# Shaping a minibinder against a phasin

The starting design was a 64-residue minibinder whose three helices lay against a largely helical stretch of its target, a phasin family protein from Caballeronia. Every structure and outcome here was a computed prediction, with nothing measured at the bench.

The target sequence: MSTVSPQQFFSAQSVQVQNVFGAFQAAFDGIEKLTTLNLQVVKTSLAENQVIVEKALATRSPQEFVELSTSVAKATGEKASLYGKQVKEIVSNMQSEASTTAKSQLAEYQREGQEVLNKFTKKPVLESGVVVAP

The starting binder: SIKDEFDKQKELAKAVARKFKGDEEVRKVAKEEKKEMKEALKFGGPAANVQAELIIVVSDEILN

The binder's first helix ran from target Leu46 to a short target loop, where binder Phe20 rested. The second crossed target Phe65 to Thr76, with binder Glu33 hydrogen-bonding to target Ser69 and Thr70. From the third, binder Gln51 bridged target Glu48 and Thr76. From here on, residues belong to the binder unless marked as the target's.

## Isoleucine in place of Val16, valine in place of Ile55

For the Ile16 and Val55 candidate, predicted affinity stayed level with the starting design. Ile16 kept target Ala56 and Leu57 but lost target Phe65, while the shorter Val55 only grazed target Val72. That lost packing apparently mattered little, and the starting design was retained.

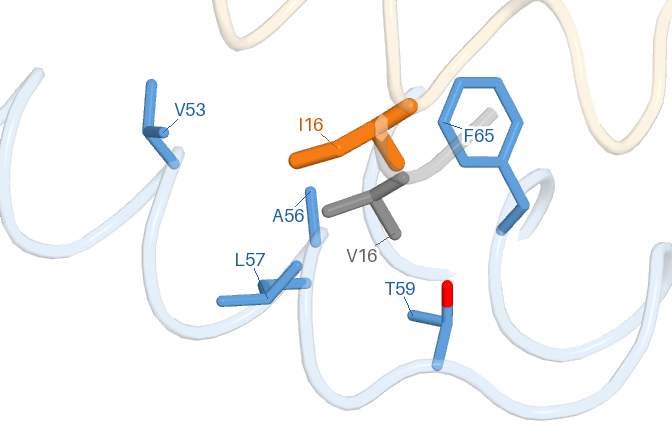
Isoleucine (orange) in place of Val16 (gray), with target Ala56, Leu57 and Phe65 in blue. Here and below, any dashes link polar atoms that lie close in one sampled model; the text counts only contacts that most of the models share.

## Tryptophan in place of Met37, leucine in place of Gln51

The binder bearing Trp37 and Leu51 was predicted to engage the target far less tightly than the best design so far. Both residues kept their predecessors' packing partners, but leucine could not hydrogen-bond to target Glu48 and Thr76. Losing that bridge plausibly hurt, though tryptophan's bulk may have contributed.

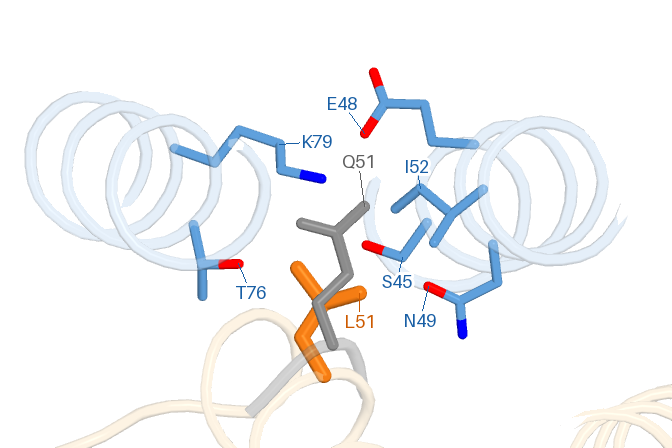
Leucine in place of Gln51, with target Glu48, Thr76 and Lys79.

## Tyrosine in place of Gln51, glycine in place of Leu54

Next came Tyr51 with Gly54, and the result was a looser predicted binder than the best design so far. Tyrosine kept the bond to target Glu48 and packed more widely, but lost the bond to target Thr76. Glycine gave up the packing on target Asn49 and, being flexible, may have weakened the third helix.

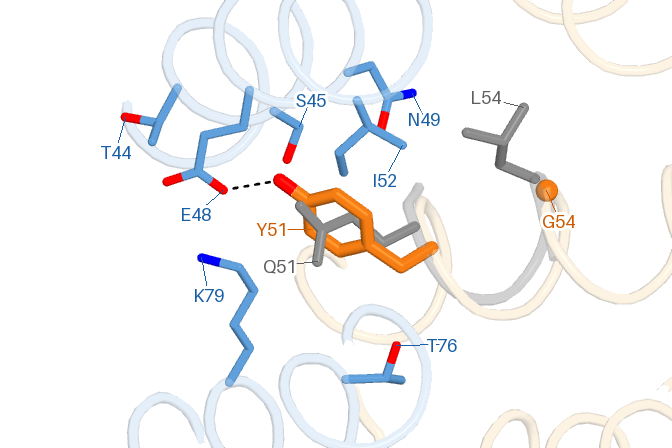
Tyrosine in place of Gln51 and glycine in place of Leu54, with target Glu48, Asn49 and Thr76.

## Aspartate in place of Glu33, alanine in place of Ile55

For the Asp33 and Ala55 candidate, computed affinity stayed about level with the best design so far. Aspartate lost the hydrogen bonds to target Ser69 and Thr70, and alanine made no lasting contact. Either those interactions were dispensable, or new packing of Val50 against target Leu46 compensated. Neither substitution was kept.

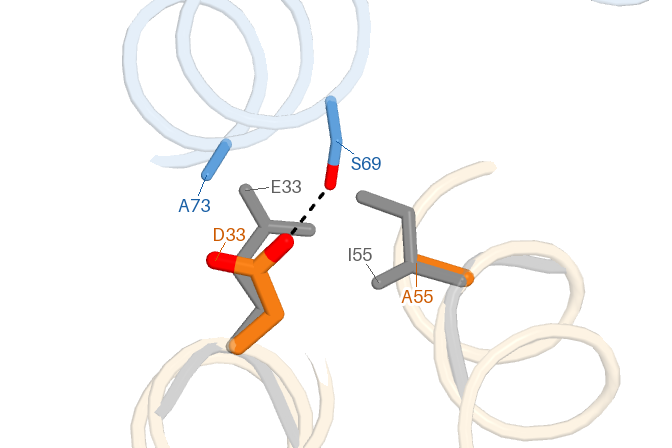
Aspartate in place of Glu33 and alanine in place of Ile55, with target Ser69 and Ala73 and the old binder overlaid on the new pose.

## Leucine in place of Phe20 and of Glu33

The binder bearing Leu20 and Leu33 was expected to hold the target less tightly than the best design so far. Leu20 reached target Pro62 and Phe65 but left target Thr59, Arg60 and Ser61, suggesting that this loop suited a broad ring. Leu33 also gave up glutamate's hydrogen bonds, so the starting design stood with the cause unresolved.

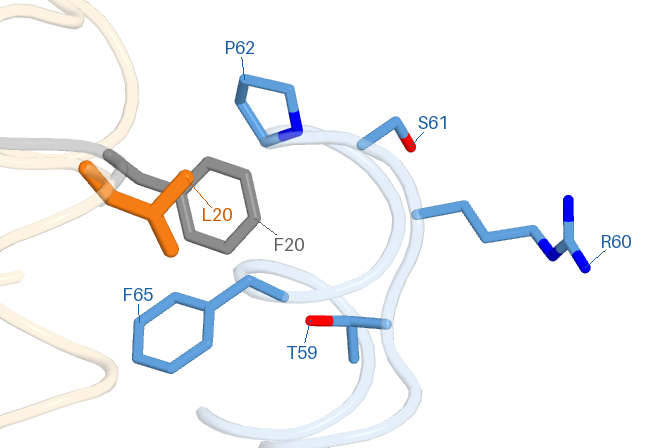
Leucine in place of Phe20, with target Thr59 through Pro62 and Phe65.

## Proline in place of Ile2, leucine in place of Ala40

Pro2 and Leu40 were evaluated together, giving a tighter predicted binder than the best design so far. Proline lost most of isoleucine's contact with target Val42 and Leu46. Leucine, however, reached target Thr76 and Ala80, where alanine had made no stable contact. The added nonpolar packing was a plausible explanation, although proline can also suit the start of a helix. Both substitutions were carried forward.

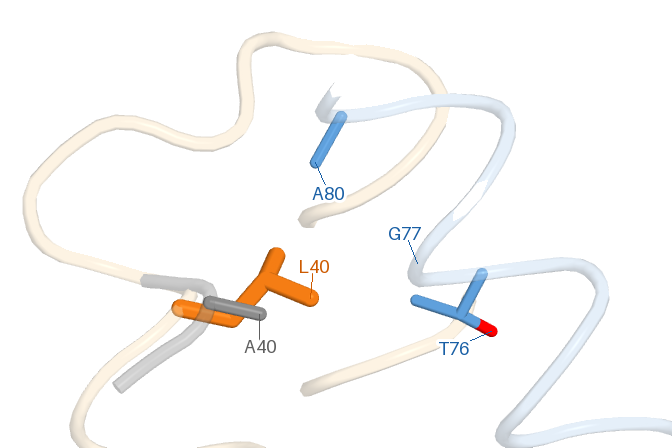
Leucine in place of Ala40, with target Thr76, Gly77 and Ala80.

## Isoleucine in place of Phe6, arginine in place of Leu54

For the Ile6 and Arg54 candidate, predicted affinity fell relative to this new best design. Ile6 still met target Leu46, and arginine added a hydrogen bond to target Asn49. But nearby Gln51 lost its bonds to target Glu48 and Thr76, so the long, charged newcomer may have disturbed more than it supplied.

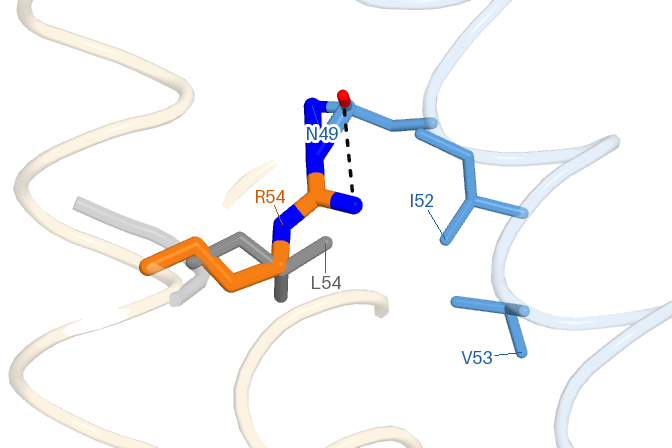
Arginine in place of Leu54, with target Asn49, Ile52 and Val53.

## Methionine in place of Gln9, isoleucine in place of Glu25

The binder bearing Met9 and Ile25 was modelled as engaging the target less tightly than the best design so far. Glutamine's amide had bonded to target Asn49 and the backbone of target Leu46, whereas methionine offered only packing, probably a poor exchange. Position 25 skimmed target Val66 as before, and Leu40 lost target Ala80.

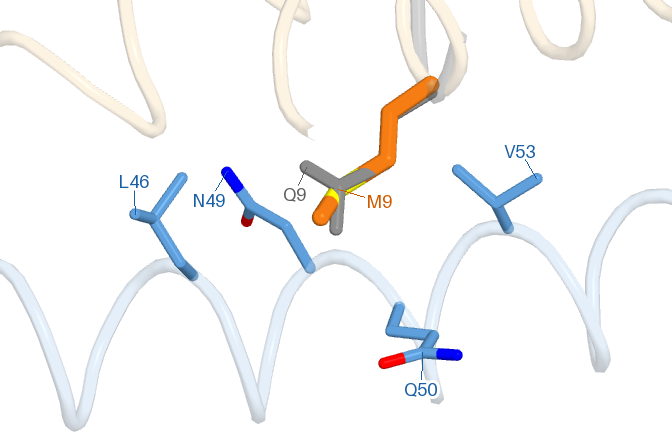
Methionine in place of Gln9, with target Leu46, Asn49 and Gln50.

## Glutamate in place of Pro2, leucine in place of Ala17

With Glu2 and Leu17 under evaluation, the prediction was a looser binder than the best design so far. Glu2 and Val50 both gained packing against target Leu46, while position 17 lost only a faint touch on target Phe65. The contacts did not explain the decline.

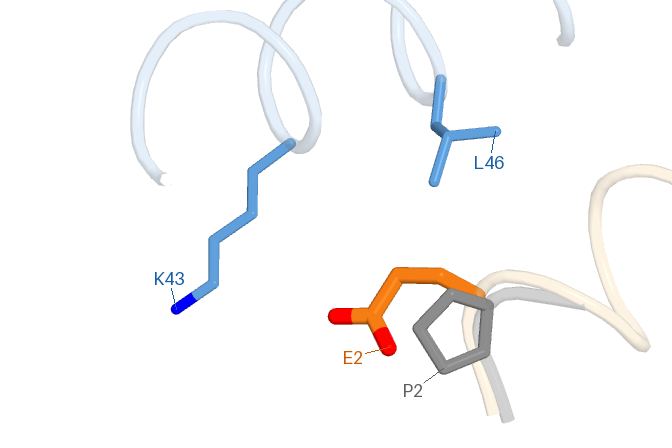
Glutamate in place of Pro2, with target Lys43 and Leu46 and the old binder overlaid on the new pose.

## Asparagine in place of Glu33, methionine in place of Val58

For the Asn33 and Met58 candidate, expected affinity roughly matched the best design so far. Asparagine lost the bonds to target Ser69 and Thr70, while methionine settled against target Phe65, which valine had only brushed. Gain and loss may have cancelled, and the pair was set aside.

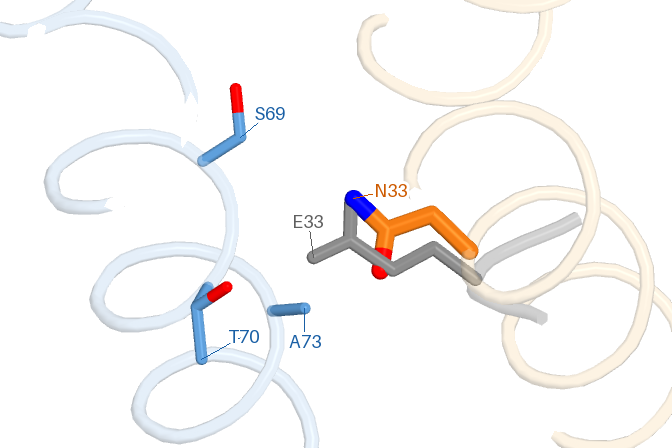
Asparagine in place of Glu33, with target Ser69, Thr70 and Ala73.

## Glycine in place of Val26, tryptophan in place of Glu33

The binder bearing Gly26 and Trp33 was predicted to bind less tightly than the best design so far. Valine had covered a nonpolar patch of target Pro62, Phe65 and Val66, which glycine all but abandoned. Tryptophan leaned on target Thr70 without replacing glutamate's hydrogen bonds. Either change could have been costly.

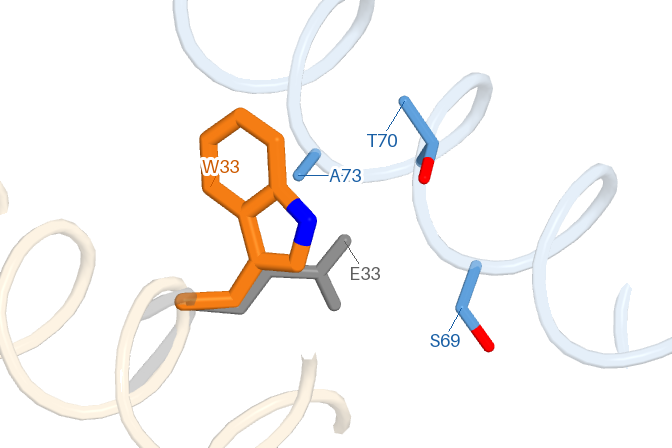
Tryptophan in place of Glu33, with target Ser69, Thr70 and Ala73.

## Aspartate in place of Val26, alanine in place of Gln51

Then came Asp26 with Ala51, a far looser predicted binder than the best design so far. No reliable pose emerged, so its contacts were unknown. Judging from the earlier structure, aspartate would have put a charge against the nonpolar patch, while alanine could not have bridged target Glu48 and Thr76.

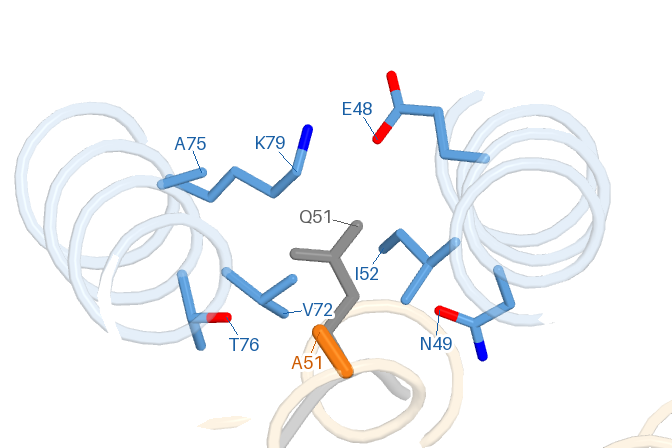
Alanine in place of Gln51, laid onto the earlier design's pose beside target Glu48, Thr76 and Lys79.

## Glutamate in place of Lys19, phenylalanine in place of Leu54

For the Glu19 and Phe54 candidate, computed affinity fell far below that of the best design so far. Again the binder could not be placed with confidence. Lysine had hydrogen-bonded to the backbone of target Thr59, a donor role glutamate could not fill, and phenylalanine may have been too bulky beside target Asn49.

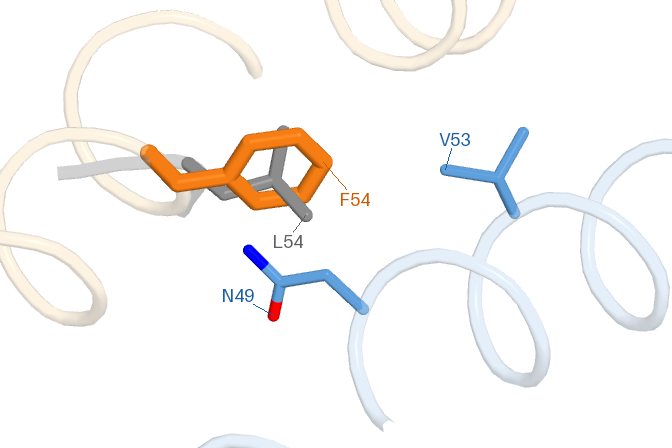
Phenylalanine in place of Leu54, laid onto the earlier design's pose beside target Asn49 and Val53.

## Aspartate in place of Glu5 and of Glu33

The binder bearing Asp5 and Asp33 was expected to engage the target about as tightly as the best design so far. Position 5 lost a marginal contact with target Leu46, and Asp33 retained only the bond to target Ser69. A short polar residue again seemed adequate there, though neither substitution was adopted.

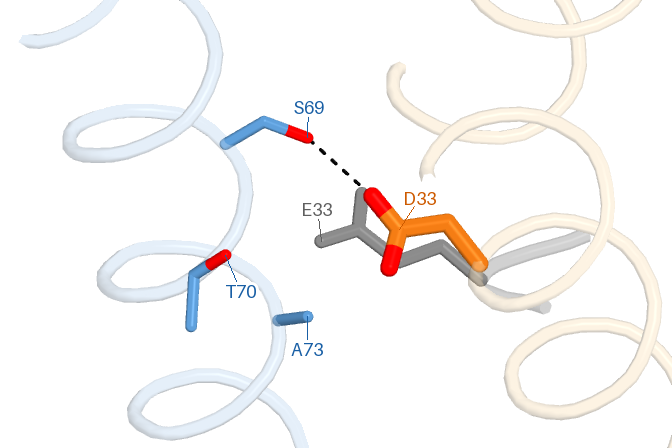
Aspartate in place of Glu33, with target Ser69, Thr70 and Ala73.

## Tyrosine in place of Phe20, asparagine in place of Gln51

Evaluating Tyr20 with Asn51 gave a binder predicted to be about as tight as the best design so far. Tyrosine traded some loop packing for hydrogen bonds to target Thr59 and Ser61. Asparagine bonded to target Asn49 and Lys79 instead of target Glu48 and Thr76. Preserving a ring and an amide may explain the tie, and the pair was not kept.

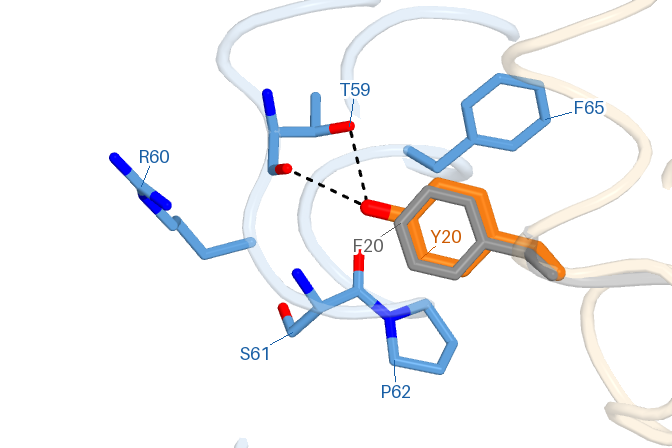
Tyrosine in place of Phe20, with target Thr59, Ser61 and Pro62 and the old binder overlaid on the new pose.

## Tryptophan in place of Phe20, tyrosine in place of Ser59

For the Trp20 and Tyr59 candidate, predicted affinity rose above that of the best design so far. Tryptophan kept all of phenylalanine's packing partners and added a hydrogen bond to target Thr59. Tyrosine bonded to target Ser69, where serine had lacked a lasting contact, and Lys19 gained a bond to the backbone of target Leu57. Both larger rings offered reach and a polar group, so either may have helped. Both were carried forward.

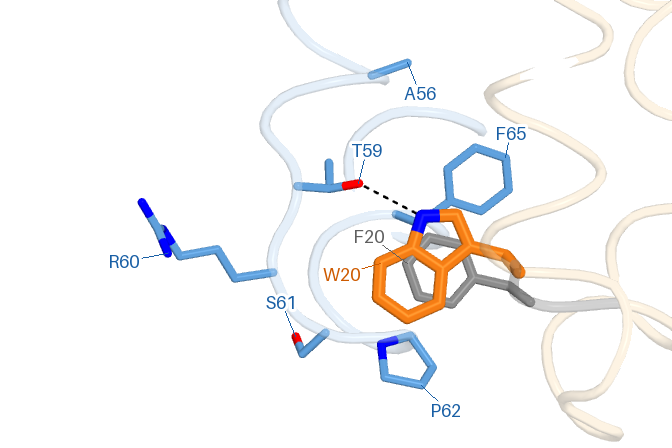
Tryptophan in place of Phe20, with target Thr59 through Pro62 and Phe65.

## Leucine in place of Glu33, asparagine in place of Gln51

The binder bearing Leu33 and Asn51 was modelled as holding the target less tightly than the updated best design. Leucine replaced bonds to target Ser69 and Thr70 with packing, and asparagine shifted its bonding to target Ser45 and Asn49. Because Asn51 had appeared in a tie, suspicion leaned toward leucine, although the background differed.

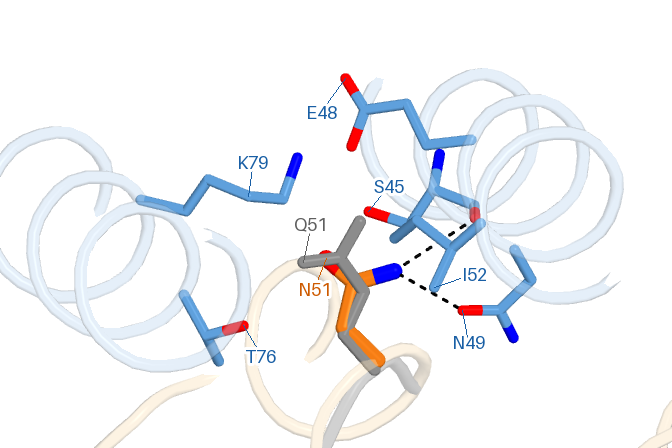
Asparagine in place of Gln51, with target Ser45, Glu48, Asn49 and Thr76.

## Tyrosine in place of Val29, leucine in place of Glu33

Tyr29 was evaluated alongside Leu33, yielding a looser predicted binder than the best design so far. Tyrosine kept target Val66 and added bonds to target Thr70, but leucine hardly met the target, and Met37 lost target Thr76. The new contacts apparently could not make up for those surrendered.

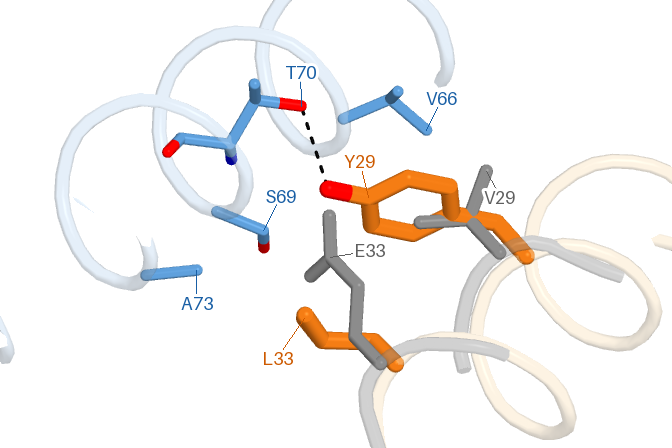
Tyrosine in place of Val29 and leucine in place of Glu33, with target Val66, Ser69, Thr70 and Ala73.

## The design with Pro2, Trp20, Leu40 and Tyr59

The overall best design combined proline in place of Ile2, tryptophan in place of Phe20, leucine in place of Ala40 and tyrosine in place of Ser59. Its interface was confidently modelled, and its predicted binding was far better than at the start.

Its sequence: SPKDEFDKQKELAKAVARKWKGDEEVRKVAKEEKKEMKELLKFGGPAANVQAELIIVVYDEILN

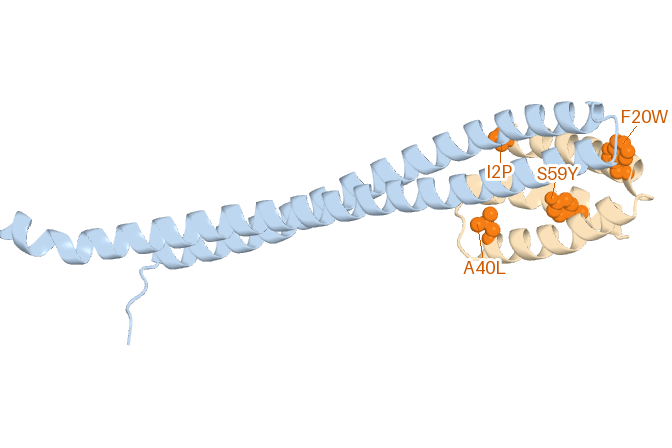
The whole final complex, with the target pale blue, the binder pale orange and the side chains that differ from the start as orange spheres.

So what did this target want? Substitutions always came in pairs, so each lesson remained an inference. The predictions favored a large aromatic at position 20 against the target loop, nonpolar packing from Val26 beside it, and leucine at positions 40 and 54. They favored hydrogen-bonding side chains too: Gln9 toward target Asn49, Lys19 toward the target backbone, Tyr59 toward target Ser69, and an amide at 51, where glutamine bridged target Glu48 and Thr76. Position 33 tolerated glutamate, aspartate or asparagine, and position 55 could shrink.

The predictions argued against leucine or tryptophan at 33, glycine or aspartate at 26, charge reversal at 19, losing the amide at 9 or 51, and glycine, arginine or phenylalanine at 54. Overall, they favored extending side chains that fell short of the target while keeping polar groups opposite its polar sites.